Design review of a minibinder against a Methylosinus RelE/ParE family toxin

The target was a type II toxin-antitoxin system toxin of the RelE/ParE family, from Methylosinus, and the sequence may cover only one domain of it.

Target sequence: MVSPRNRHNEARCADRAPQQENRPLNVPVLWQDQAIADLDRILDYIERESPQGALTMARAIREGADVLLSEYSKIGRRGRVAGTRELVITRTPFVLVYRLRRSPQRVEILRLLHGAQKWPSEKKRR

Starting design, a 90-residue minibinder: SAQAILQALLEAMKGHAAEIAKLQAELDAARAAGSPEEEIDRIEDALDTHQDMYGGYAHQHRRVKRVDAGNWEEGEEDLTPEELEARRRQ

The binder sat mainly on its second helix. There, M53, Y57 and Q60 covered the target's strand and loop around L87, V88, I89, T90 and P93, while D52 formed a salt bridge with target R77. Further along, binder H59, R63, V64 and V67 lined the target loop running from Y72 to R77. From the first helix, I5 rested on target L68 and Y72, and E11 paired with target R91.

Every structure and every effect on binding described here came from computation, not experiment. Each mutant was built on the best design up to that point, the incumbent, and compared with it.

1. D45T with V67I was expected to weaken binding. Binder position 45, on the second helix, went from no steady contact to grazing target K118, and the isoleucine at 67 lay against target Y72 as the valine had. The binder also shifted on the target. The extra bulk may have nudged the helix, but neither mutation could be blamed separately. The starting design remained the incumbent.

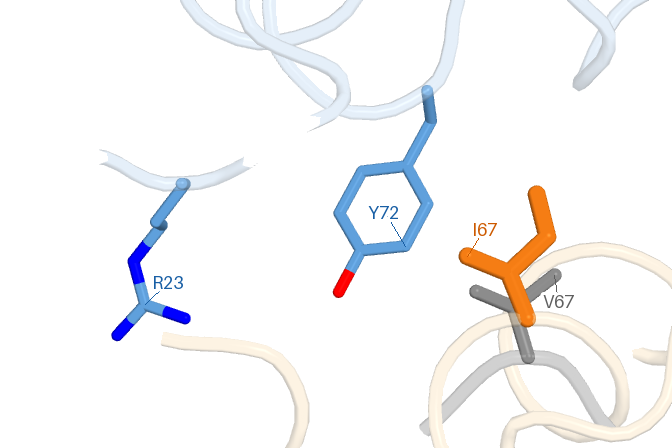
V67I near target R23 and Y72, with the old side chain in gray, the new one in orange and target residues in blue. Only one of the repeated predictions is pictured each time, with dashes for its possible hydrogen bonds; the text counts only contacts that most of the models share.

2. With N71D adopted, the target was predicted to be held more tightly. This binder loop position had no steady contact as either residue, although the pose moved and binder R63 stopped resting on target K74. The contacts did not explain the gain, though an added negative charge may have suited so arginine-rich a target. This mutant became the incumbent.

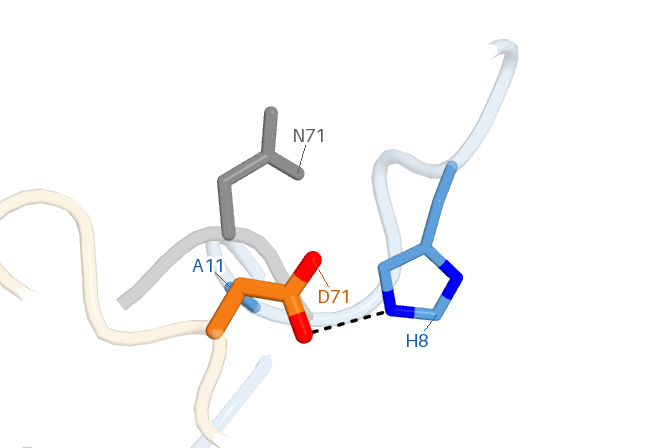
N71D with target H8 and A11, the old binder laid onto the new pose.

3. The D52E mutant, set against the incumbent, was modelled as a far weaker binder. The aspartate, on the second helix, had held target R77 through both a salt bridge and a backbone hydrogen bond. With glutamate, the complex could not be placed reliably. Since the charge was unchanged, the pairing probably depended on the shorter reach of aspartate. D52 was kept.

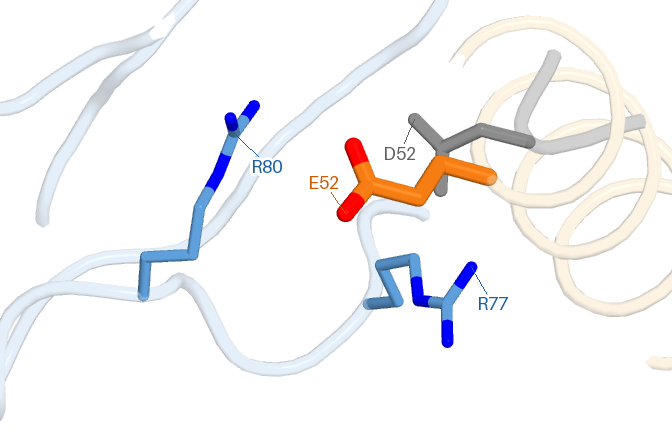
D52E with target R77 and R80.

4. H59F was expected to leave binding about as it was. The histidine, on the second helix, had hydrogen-bonded to the backbone of target I75 and leaned on R77. Phenylalanine gave up that bond but lay across I75, G76 and R77, so broader packing may have offset the loss. The incumbent stood.

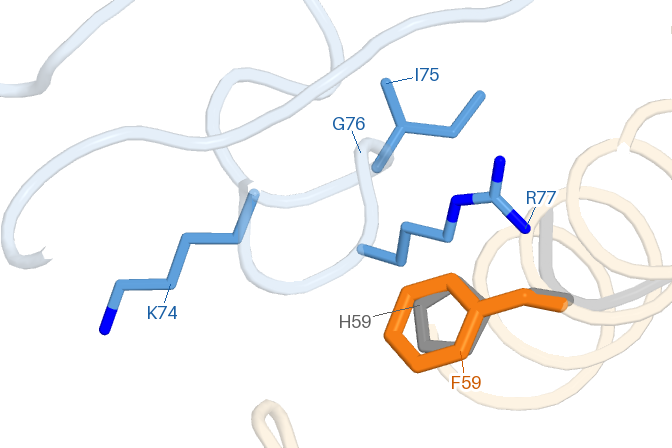
H59F beside target K74, I75, G76 and R77.

5. With V64W in place, the predicted hold on the target was much weaker. The valine had nestled between target Y72 and I75, and the tryptophan mutant found no dependable binding position. The likely reason was that this part of the second helix lay too close to the target to admit a large double ring. V64 stayed.

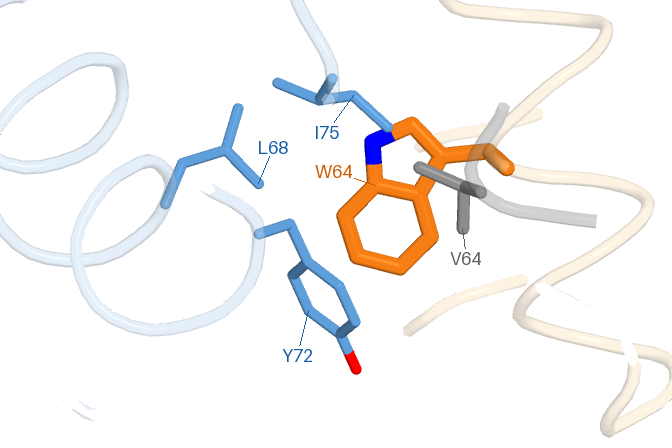
V64W among target L68, Y72 and I75.

6. The mutant carrying A2V and A12E, both on the first helix, was computed to be about equivalent to the incumbent. Position 2 only brushed target Y72, before and after. At position 12, glutamate turned a glancing contact with target T90 into firm packing and added a hydrogen bond to the backbone of R91. These new contacts brought no net gain in this pairing, and neither mutation was carried forward.

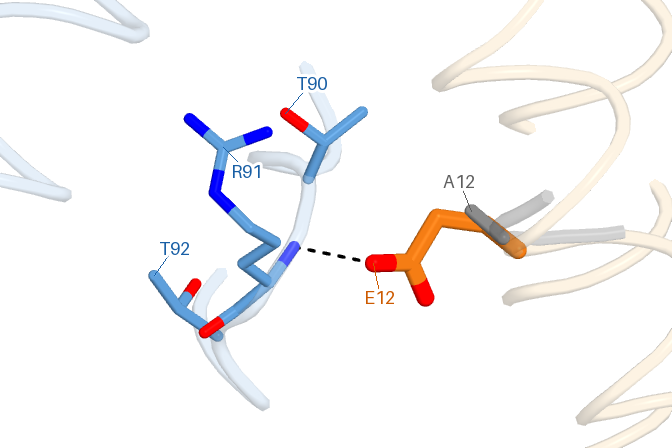
A12E beside target T90, R91 and T92.

7. D68L together with W72N was expected to make little difference to binding. Binder position 68, at the end of the second helix, had no steady contact as either residue. Replacing the binder's loop tryptophan with asparagine removed its packing on target R23. That contact seemed dispensable, unless the leucine had made up for it. The incumbent was unchanged.

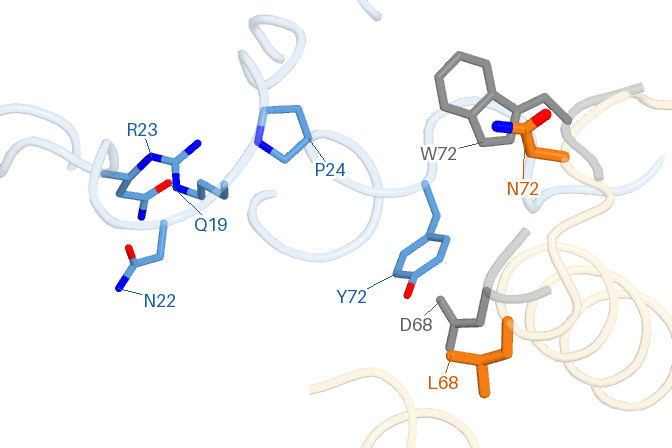
W72N and D68L with target Q19, N22, R23, P24 and Y72.

8. With D45N, the model had the target held about equally tightly. Neither side chain made a lasting contact from this position on the second helix, which suggested that its charge mattered little. The mutation was not retained.

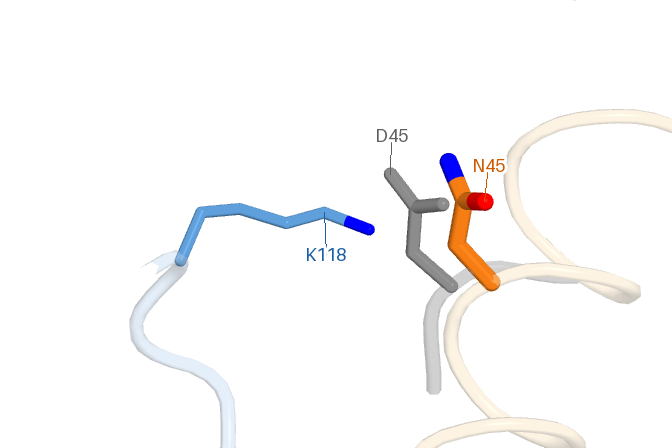
D45N with target K118.

9. The S1E and G70F mutant was predicted to be a much weaker binder than the incumbent. Binder position 1 stayed clear of the target, whereas the new loop phenylalanine pressed on target Y72 and binder V67 lost its contact there. In the shifted pose, binder W72 reached target V27, and binder R63 came against the like-charged target K74. The ring may have displaced a better arrangement, although its effect was not separated from that of S1E. Both were dropped.

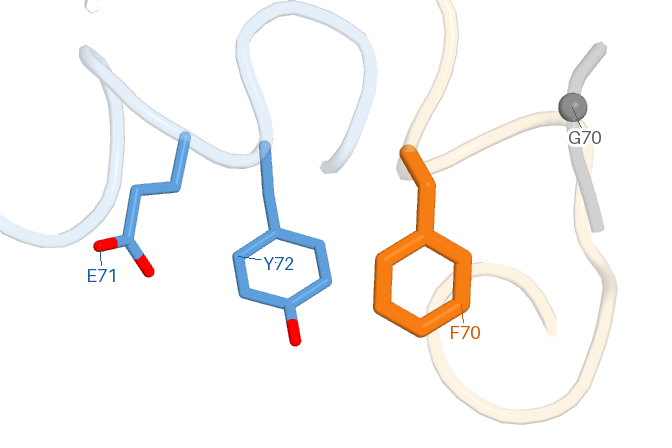
G70F with target E71 and Y72, the old binder laid onto the new pose.

10. D71Y was expected to weaken binding. Like the aspartate, the tyrosine made no steady contact from this binder loop, and the pose moved again. Direct contacts offered no explanation, but aspartate had now outperformed both asparagine and tyrosine, consistent with a longer-range benefit from its charge. D71 stayed.

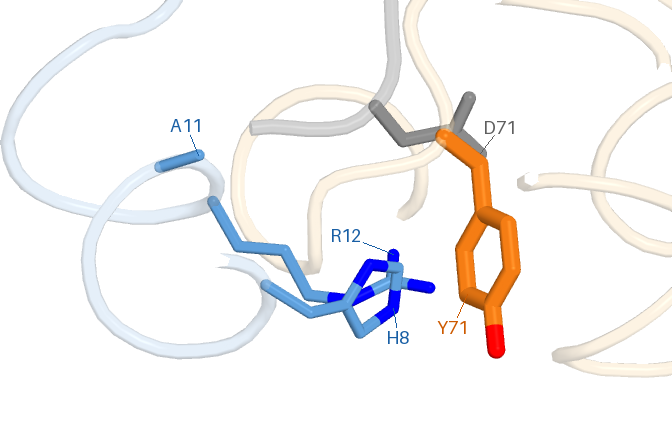
D71Y with target H8, A11 and R12.

11. Once L9K was introduced, the target was predicted to be held far more weakly. The leucine, on the first helix, had only skimmed target T90, yet with lysine no credible pose emerged. A positive charge was probably costly so close to the largely nonpolar center of the interface, and it may also have disturbed the binder's own packing. The mutation was discarded.

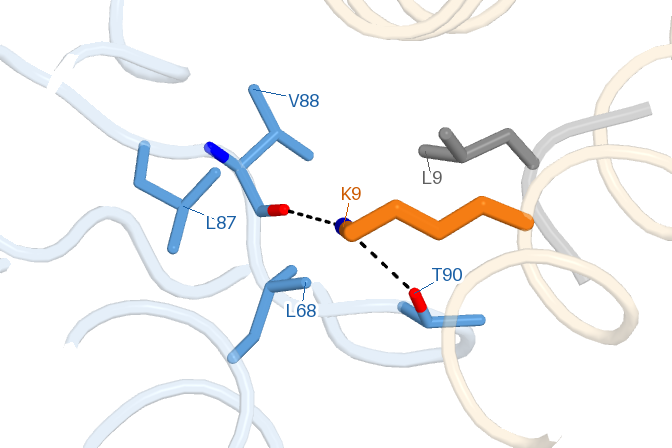
L9K with target L68, L87, V88 and T90.

12. The mutant combining A12E and R63Q was computed to be a stronger binder than the incumbent. E12 again packed on target T90 and hydrogen-bonded to the backbone of R91. Glutamine at 63, on the second helix, kept the arginine's contact with target I75, and the pose shifted. Removing a positive charge near target K74 and R85 plausibly helped. A12E had brought no gain alongside A2V, which pointed toward R63Q or the combination, but neither was tried alone. Both entered the new incumbent.

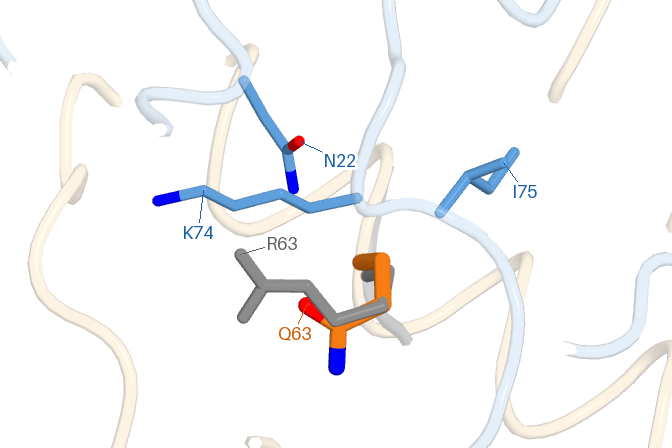
R63Q with target N22, K74 and I75.

13. D41E with H59Y was expected to leave binding essentially unchanged. Binder position 41, on the second helix, remained out of contact. H59 had been resting only on target R77 in this incumbent, and tyrosine extended that to I75 and G76. Binder W72 also picked up target N22. The wider coverage brought no evident benefit, and the pair was set aside.

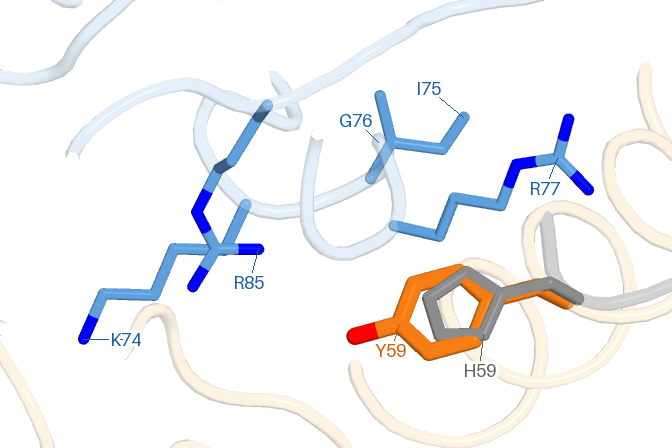
H59Y with target K74, I75, G76, R77 and R85.

14. With H59F, now on the incumbent carrying E12 and Q63, the predicted grip on the target was about the same. The ring once more spread from target R77 onto I75 and G76, and binder Q63 gained a hydrogen bond to the backbone of target K74. This site appeared to accept histidine, phenylalanine or tyrosine with little preference. H59 remained.

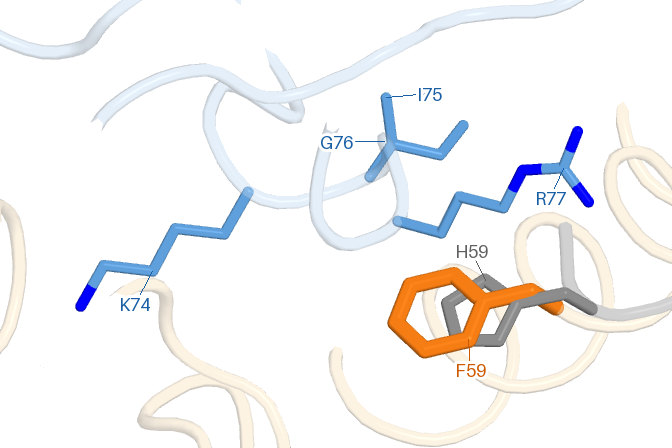
H59F against target K74, I75, G76 and R77.

15. The L9F mutant was modelled as a stronger binder than the incumbent. Where leucine had just reached target T90, phenylalanine packed against both T90 and I75, and binder Y57 gained a hydrogen bond to the T90 backbone. The larger nonpolar side chain apparently filled spare room, at a site that had not tolerated the charge of lysine. This mutant became the incumbent.

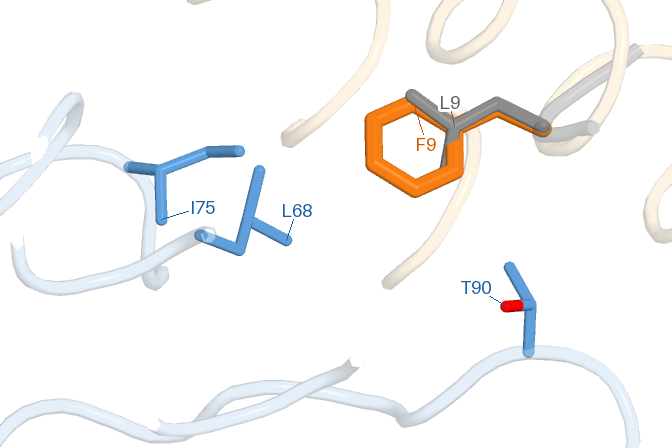
L9F with target L68, I75 and T90.

16. E12R was expected to weaken binding sharply. Glutamate's packing on target T90 and its hydrogen bond to the R91 backbone gave way to faint contacts with both. Binder Y57 also lost its bond to T90, and binder E74 its salt bridge with target K74. Because neutral alanine had been tolerated here, repulsion from target R91 or the bulk of arginine probably added to the cost of the lost bond. E12 was kept.

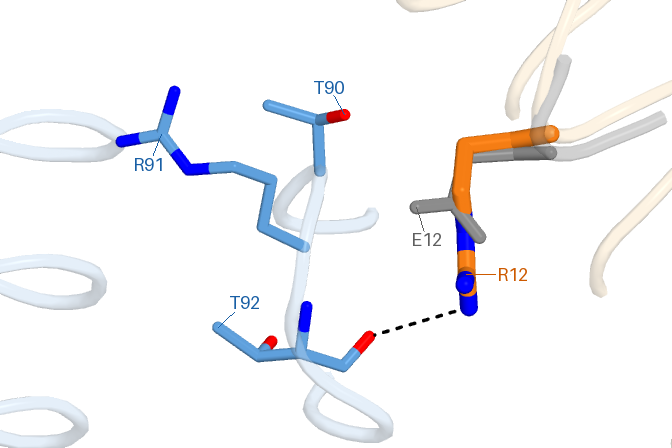
E12R with target T90, R91 and T92.

The best design overall was mutant 15, carrying L9F, A12E, R63Q and N71D. It was predicted to bind far better than the starting design, with a confidently modelled interface.

Final design: SAQAILQAFLEEMKGHAAEIAKLQAELDAARAAGSPEEEIDRIEDALDTHQDMYGGYAHQHRQVKRVDAGDWEEGEEDLTPEELEARRRQ

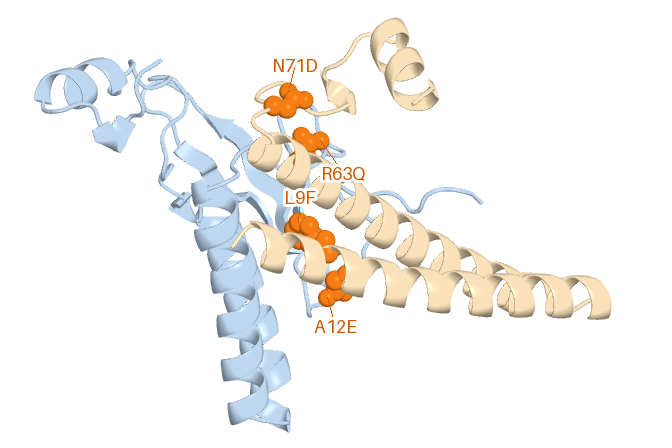
The whole final complex, with the target in pale blue, the binder in pale orange and side chains that differ from the start as orange spheres.

The predictions favored a nonpolar center with acidic or neutral groups around it. Binder M53, Y57 and Q60 covered target L87 to T90 and P93, the last two also hydrogen-bonding to its backbone, although none was varied. Beside them, position 9 did best with phenylalanine against target I75 and T90, position 64 suited a compact valine between target Y72 and I75, and position 59 accepted each ring tried.

Around that center, the models preferred the short aspartate at binder position 52 for target R77, and aspartate in the loop at 71. Glutamate at 12 and glutamine at 63 were favored as a pair. In the final model, binder E74 also formed salt bridges with target K74 and R85. The changes to avoid, on these predictions, were positive charge at binder positions 9 or 12, a longer acid at 52, a large ring at 64 or 71 and, less certainly, one at 70.